Side-chain changes in a minibinder against a bacterial formyltransferase

The starting design was a 78-residue minibinder that laid its second and third helices against bacterial phosphoribosylaminoimidazolecarboxamide formyltransferase. All structures and binding effects described here were computed, not measured.

Target sequence: MFPVRRALLSVTDKTGLAEFGKGLRELNVELLSTGGTAKALRDAGIDITEVSDYTGFPEMLDGRVKTLHPKIHGGILGIRDNQAHVSTMAKHGIEPIDMVVVNLYAFAKTVARPGCTLEDAIENIDIGGPTLIRAAAKNNRFVAVVTDPSDYPEVLKEMQARKGSVSRKTSLELACKAFCSTSSYDANICEYLTGVTSHK

Starting binder: GLMEEFKKRLRELEKWFNEEAENAETVEEFEEAMVKAWFEAWAFIQDKGLDPYDPEVVEALEEFLAKLLKKAQRLIMR

Here is the predicted structure of the unmutated complex.
Amino acid sequence: MFPVRRALLSVTDKTGLAEFGKGLRELNVELLSTGGTAKALRDAGIDITEVSDYTGFPEMLDGRVKTLHPKIHGGILGIRDNQAHVSTMAKHGIEPIDMVVVNLYAFAKTVARPGCTLEDAIENIDIGGPTLIRAAAKNNRFVAVVTDPSDYPEVLKEMQARKGSVSRKTSLELACKAFCSTSSYDANICEYLTGVTSHK
Amino acid sequence: GLMEEFKKRLRELEKWFNEEAENAETVEEFEEAMVKAWFEAWAFIQDKGLDPYDPEVVEALEEFLAKLLKKAQRLIMR
């Protein structure tokens, strides 16, 4: 079991988001969010902290790099029972992020748009999202990564029964789904590029 | 000046990142290098008292991060 005190929410598919965010706030989980996700949560009356406010940095590159900021990734990757990590985090003002709620936009839908060039397709490869997912899944001993909206009710139900905590079993199952989702994303990119290079 | 030192630091970090990314054997390894390069640029801003909202700082940092991102996108293509 590990407690969830702070969650980062950054989703393309907003299915179930408002209900999940509300449930997390009722358990006193601090919510970090940005862009369209933050807007959706605020429109539903849910208190969130903007990532740019949390990091103290302006939005850059249309938001493509804001979740790569050290306060975000350091908060996710810090091994909570490693004293060197804890000390480094404290020194730099990096607080734990105990849950990451993120899903990826289908690459195939991006490249199916009329007039999409190879350069457009490359420009639309998401780096921040998959990096965030992999970081959280790697540290599943201390971080719950939720990539599938159909899991929100069960995760929330467990947390409600466990005083805001997530079990090791649940966290590992979520990490497995997370790694599968990044693998599928990369496979779709590979499939697209294979088709393009085969028709030269 | 301090801005010239920052730009020099960013060039050193970009060179270091390019070498690390080329030698990375996994997606995770190059992602870790990218995050570390971002961390070092952020640490310089904090340690030297640069204003992260200063237009010159923003422009230099944005250009630096764009180069890292573009490199990462190319590596995924391989």
């Amino acid at each position: 079991m590990f407690p969830v005190r702070r969650a980062l929410l950054s989703v393309t598919d907003k299915t179930g988001l408002a209900e999940f965010g509300k449930g997390l706030r009722e358990l006193n989980v601090e919510l970090l969010s940005t862009g369209g996700t933050a807007k959706a949560l605020r429109d539903a009356g849910i208190d969130i902290t903007e990532v740019s406010d949390y990091t103290g940095f302006p939005e850059m590159l249309d938001g493509r790099v804001k979740t790569l900021h050290p306060k975000i990734h350091g908060g996710i990757l810090g091994i909570r029972d490693n004293q060197a990590h804890v000390s480094t985090m404290a020194k730099h003002g990096i607080e734990p992020i105990d849950m990451v709620v993120v899903n990826l936009y289908a690459f195939a839908k991006t490249v199916a748009r009329p007039g999409c060039t190879l350069e457009d397709a490359i420009e639309n490869i998401d780096i921040g999202g998959p990096t965030l997912i992999r970081a959280a899944a790697k540290n599943n001993r201390f971080v719950a990564v939720v990539t599938d909206p159909s899991d929100y009710p069960e995760v929330l139900k467990e947390m409600q029964a466990r005083k805001g905590s997530v079990s090791r079993k649940t966290s590992l199952e979520l990490a497995c789904k997370a790694f599968c989702s990044t693998s599928s994303y990369d496979a779709n990119i590979c499939e697209y590029l294979t088709g393009v290079t085969s028709h030269k | 000046g301090l801005m010239e030192e920052f730009k020099k630091r960013l060039r050193e970090l970009e060179k270091w990142f390019n070498e690390e990314a080329e030698n990375a054997e996994t997606v995770e390894e190059f992602e870790e290098a990218m995050v570390k390069a971002w961390f070092e640029a952020w640490a310089f801003i904090q340690d030297k008292g640069l204003d992260p909202y200063d237009p010159e700082v923003v422009e230099a940092l944005e250009e630096f991060l764009a180069k890292l991102l573009k490199k990462a996108q190319r590596l995924i293509m391989r």

On binder helix 2, Trp38, Phe39 and Trp42 gathered around target Pro70, while glutamates paired with target Arg134 and Lys138. The following loop covered target Phe57, and helix 3 ran from target Met60 to Ile122 and Leu193. Each variant was compared with its parent sequence, the best design up to that point.

Binding-wise, the Trp42Phe variant was predicted to be impaired. The helix 2 tryptophan had spanned target Phe57, His69, Pro70, Lys71, His92 and Ile94. With the smaller ring, the binder could not be placed reliably, leaving the structural cause uncertain.

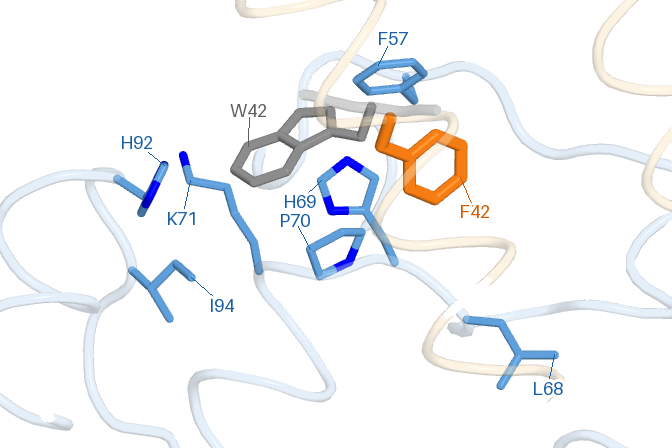
Trp42Phe, with the old side chain in gray, the new in orange, and target residues including Phe57, Pro70 and His92 in blue. In every panel, a dashed line is a polar contact in that particular model; the description keeps to bonds found in a majority of the models.

Met77Val emerged as a predicted upgrade to binding and was carried forward. Both side chains, at the end of helix 3, touched target Ile122 and Leu193. Compact valine may have served this hydrophobic patch with less flexibility to lose, although the contacts themselves showed no difference.

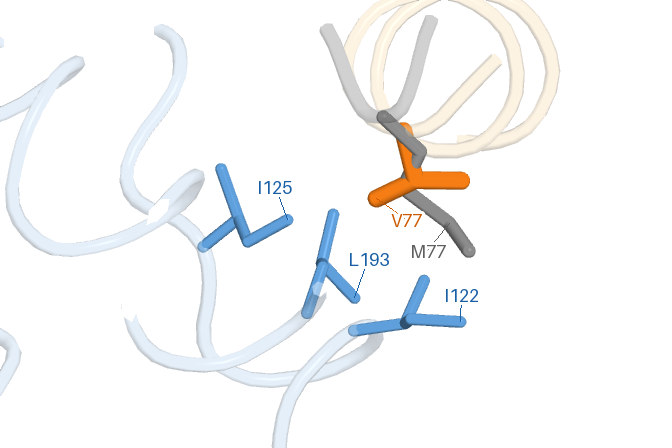
Met77Val beside target Ile122, Ile125 and Leu193.

Glu32Tyr, Gln46Asn and Gln73Arg together were expected to weaken binding greatly. Glu32 had formed a salt bridge with target Lys138, Gln73 had hydrogen-bonded to the backbone of target Glu123 and Ile125, and Gln46 had no steady partner. No dependable complex emerged. Removing an acid and adding a base may have suited this locally positive surface poorly.

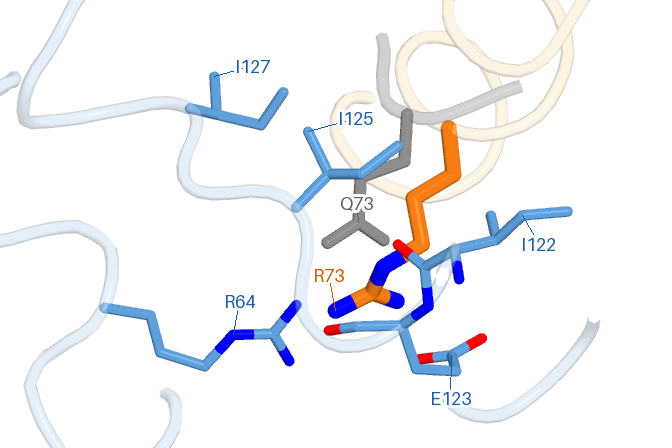
Gln73Arg, overlaid on the parent's pose, near target Arg64, Glu123 and Ile125.

In binding terms, the variant with Trp38Tyr and Val58Ser was modelled as improved, and both changes were kept. On helix 2, tyrosine retained tryptophan's contacts with target Leu68, His69 and Pro70 but gave up Phe57. On helix 3, serine, like valine, only grazed target Pro58 and Met60. The contacts did not explain the gain, and neither change could be credited alone.

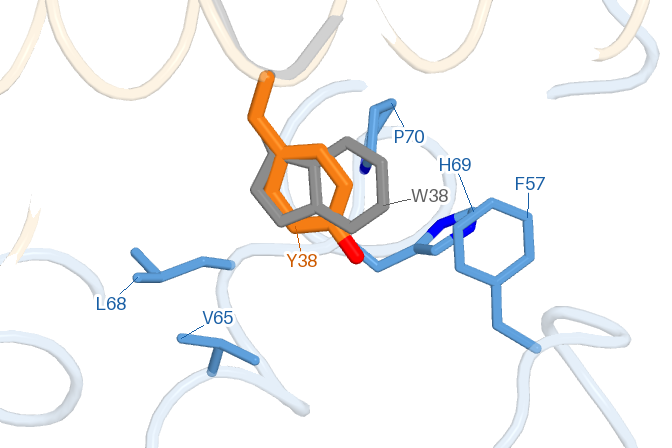
Trp38Tyr among target Phe57, Leu68, His69 and Pro70.

Leu61Tyr with Gln73Arg amounted to a large predicted downgrade. Tyrosine met target Phe57 and Met60 as leucine had. Arginine preserved glutamine's backbone hydrogen bonds but brought its positive charge close to target Arg64, and contacts shifted elsewhere. Repulsion would fit both variants containing Arg73, though neither isolated it.

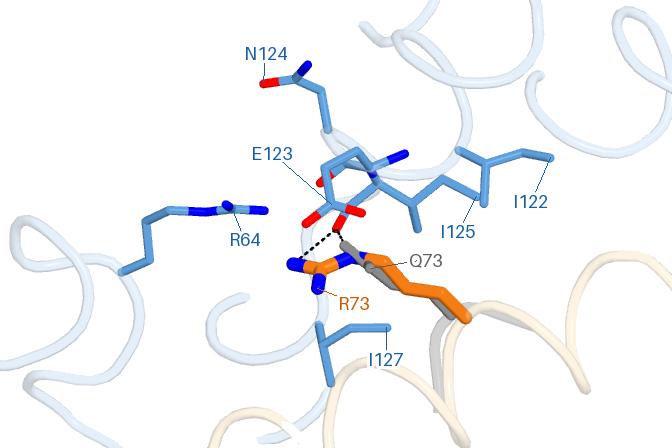
Gln73Arg beside target Arg64, Glu123 and Ile125.

Met34Phe was expected to weaken binding. The helix 2 methionine had reached both Leu68 and Ile127 of the target, whereas phenylalanine touched only Leu68. Binder Leu65 and Leu69 also lost contact with target Val65, suggesting that a rigid ring fitted this space less well than a flexible chain.

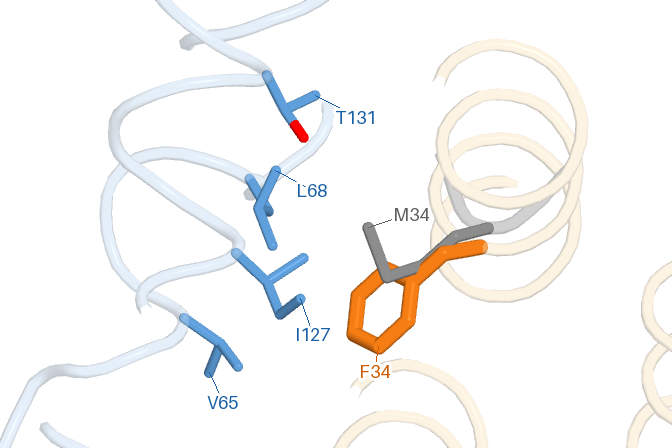
Met34Phe near target Val65, Leu68 and Ile127.

For binding, the Phe39Gln variant was computed to be severely impaired. The helix 2 ring had rested against target Pro70 and His92; glutamine kept only Pro70. Binder Trp42 also parted from target His92 and Ile94, so the polar replacement appeared to loosen a shared nonpolar cluster.

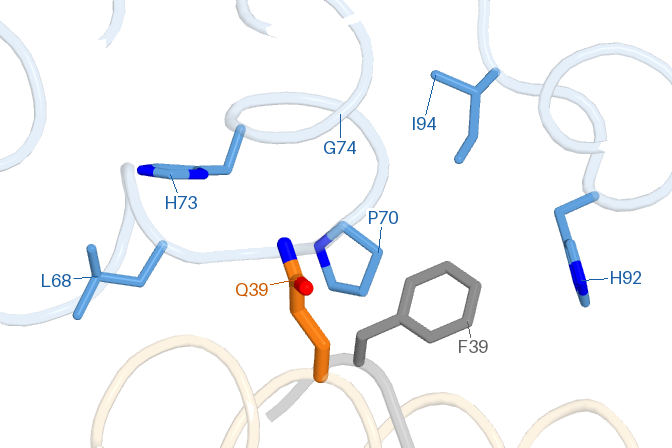
Phe39Gln near target Pro70, His92 and Ile94.

Trp42Phe, now made alongside Tyr38, Ser58 and Val77, registered as a predicted upgrade and joined the parent sequence. Phenylalanine kept target Phe57, His69, Pro70 and His92, trading Ile94 for Lys71. Binder Gln46 gained hydrogen bonds to the backbone and side chain of target His92, perhaps because the smaller ring allowed a closer approach. The same change had fared worse in the starting design, so its value apparently depended on the surrounding sequence.

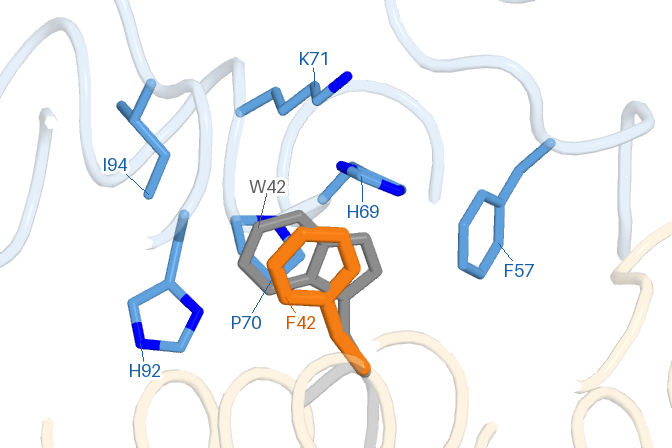
Trp42Phe among target Phe57, Pro70, Lys71 and His92.

Ala43Asn, Tyr53Ile and Val77Met were together expected to weaken binding sharply. Ala43 had skimmed target His92, loop residue Tyr53 had covered target Phe57 and Pro58, and Val77 had met target Ile122 and Leu193. The variant gave no trustworthy arrangement. Undoing the earlier gain at position 77 may have contributed.

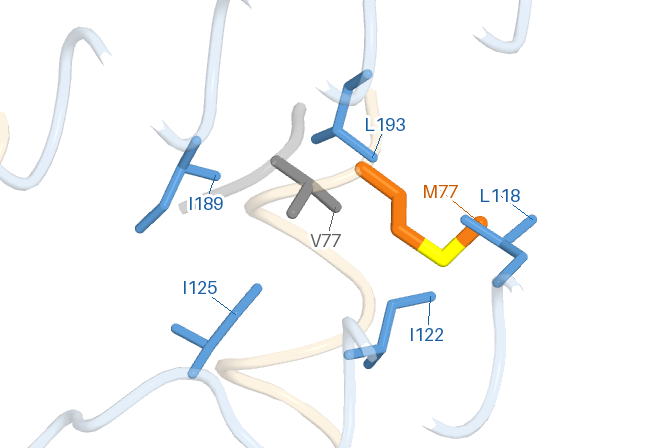
Val77Met near target Ile122, Ile189 and Leu193.

Binding-wise, the variant with Met34Phe and Ala43Val was predicted to be essentially unchanged, and the parent sequence stood. Phe34 again missed target Ile127. Further along helix 2, valine settled against target His92, which alanine had only brushed, while binder Phe42 lost that contact. Valine may have offset the cost of Phe34, although the parent sequence had also changed since Phe34 was tried alone.

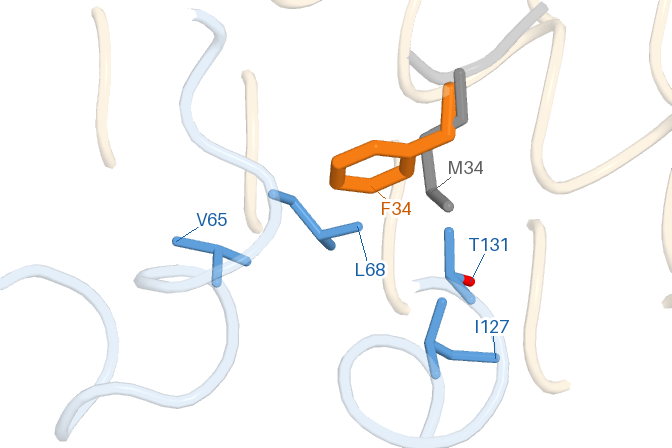
Met34Phe beside target Leu68, Ile127 and Thr131.

Tyr38Trp, Tyr53Lys and Val77Ala added up to a steep downgrade in modelled binding. Tryptophan regained target Phe57 and hydrogen-bonded to the backbone of target Leu68. However, lysine gave up the tyrosine's hold on target Phe57 and Pro58, and alanine fell short of target Leu193. Those packing losses may have outweighed the added contacts.

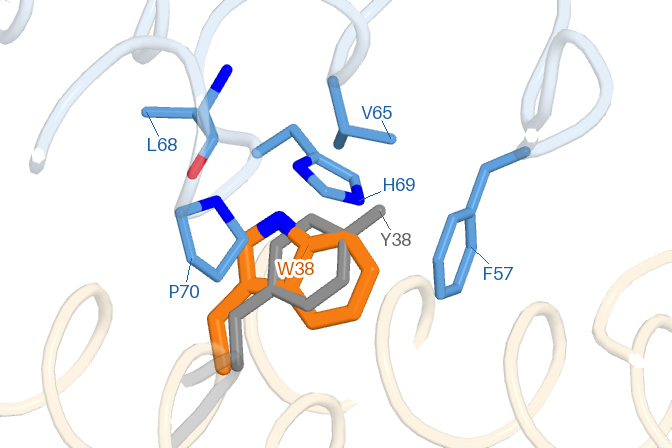
Tyr38Trp beside target Phe57, Leu68 and Pro70.

Phe30Ile was expected to reduce binding. Neither side chain at this helix 2 position steadily touched the target, yet binder Ala72 lost contact with target Ile127. The effect was presumably indirect, perhaps arising from how the binder's own helices fitted together.

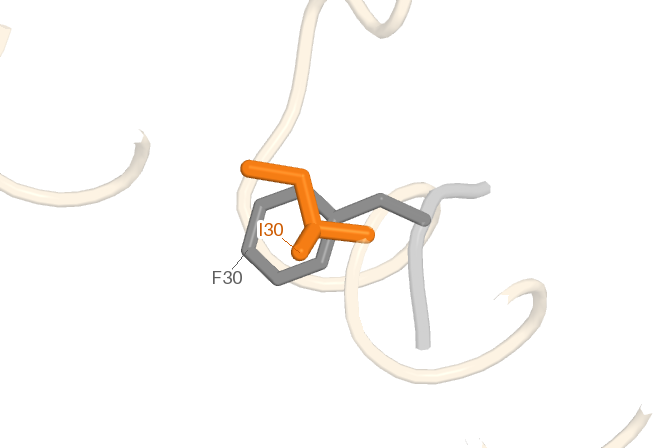
Phe30Ile, with no target residue near enough to be drawn.

As for binding, the Tyr53Lys variant was predicted to be impaired. The tyrosine had lain against target Phe57 and Pro58, whereas lysine made only glancing contact with target Gly56 and Pro58. In this parent sequence, a flexible charged chain apparently could not replace the flat ring.

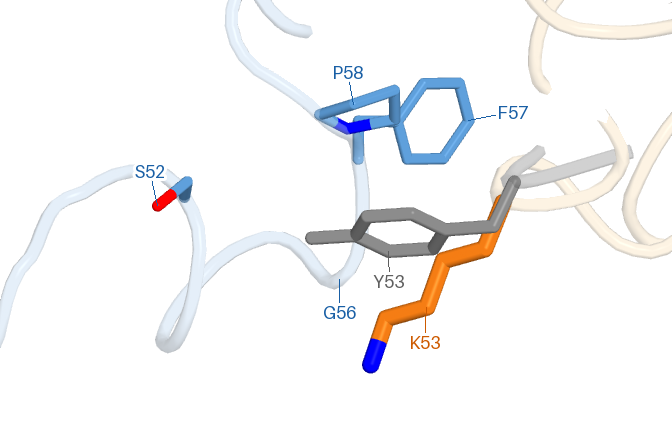
Tyr53Lys near target Gly56, Phe57 and Pro58.

Gln46Asn with Leu61Phe counted as a large predicted downgrade to binding. Gln46 had hydrogen-bonded to target His92, and binder Leu61 had nestled against target Phe57 and Met60. No reliable placement was found. Shorter reach at 46 or crowding at 61 was plausible, but the two could not be separated.

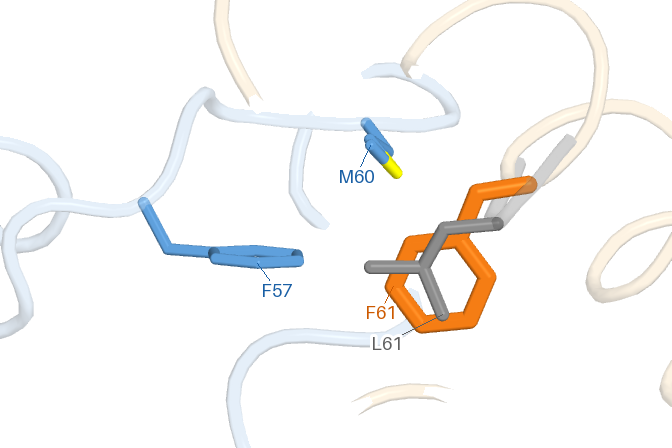
Leu61Phe beside target Phe57 and Met60.

Phe30Ile, Ala43Val and Tyr53Lys together were expected to improve binding, and all were carried forward. Ile30 made no steady contact with the target, Val43 made fuller contact with target His92, and Lys53 exchanged target Phe57 and Pro58 for Gly56. Binder Leu65 gained target Met60, while binder Ala72 again lost target Ile127. Since the changes at 30 and 53 had each fared worse alone, valine was a plausible contributor, but it was never isolated and the gain may have required the combination.

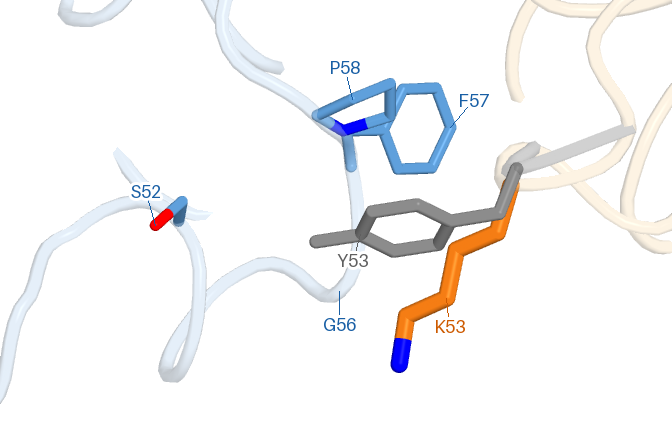
Tyr53Lys beside target Ser52, Gly56, Phe57 and Pro58.

Binding-wise, the variant with Phe39Val, Glu62Ala and Leu65Val was predicted to be badly impaired. Phe39 had engaged target Pro70 and His92, Glu62 had hydrogen-bonded to the backbone of target Leu61, and both Glu62 and Leu65 had touched target Met60. The binder's position became uncertain, possibly because trimming both helices removed too much contact surface.

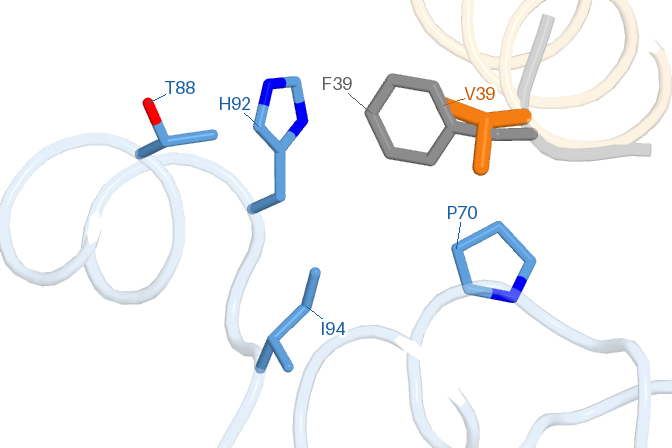
Phe39Val near target Pro70, His92 and Ile94.

The best design carried Phe30Ile, Trp38Tyr, Trp42Phe, Ala43Val, Tyr53Lys, Val58Ser and Met77Val. It was predicted to bind far better than the start, with a confidently modelled interface.

Final binder: GLMEEFKKRLRELEKWFNEEAENAETVEEIEEAMVKAYFEAFVFIQDKGLDPKDPEVSEALEEFLAKLLKKAQRLIVR

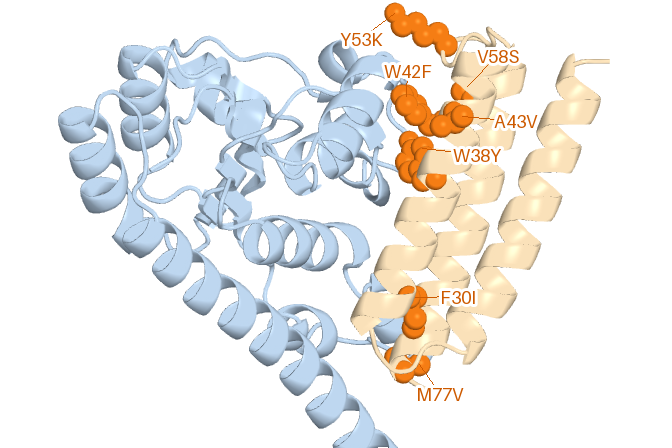
The final complex, with the target pale blue, the binder pale orange and the changed side chains as orange spheres.

The predictions favored aromatic binder residues Tyr38, Phe39 and Phe42 around target Pro70, with Val43 and the amide of Gln46 meeting target His92. Flexible Met34 suited target Leu68 and Ile127, and compact Val77 suited target Ile122 and Leu193. The best design also kept glutamates at 28, 31 and 32 opposite target Arg134 and Lys138, leucines along helix 3, and Glu62 and Gln73 bonded to the target backbone.

The predictions disfavored glutamine at binder position 39 and offered no support for a ring at 34. Arginine at 73, asparagine at 46 and rings at 61 appeared only in combinations that fared poorly. Changes at 30, 42 and 53 depended on their company and were best judged in the context of the whole sequence.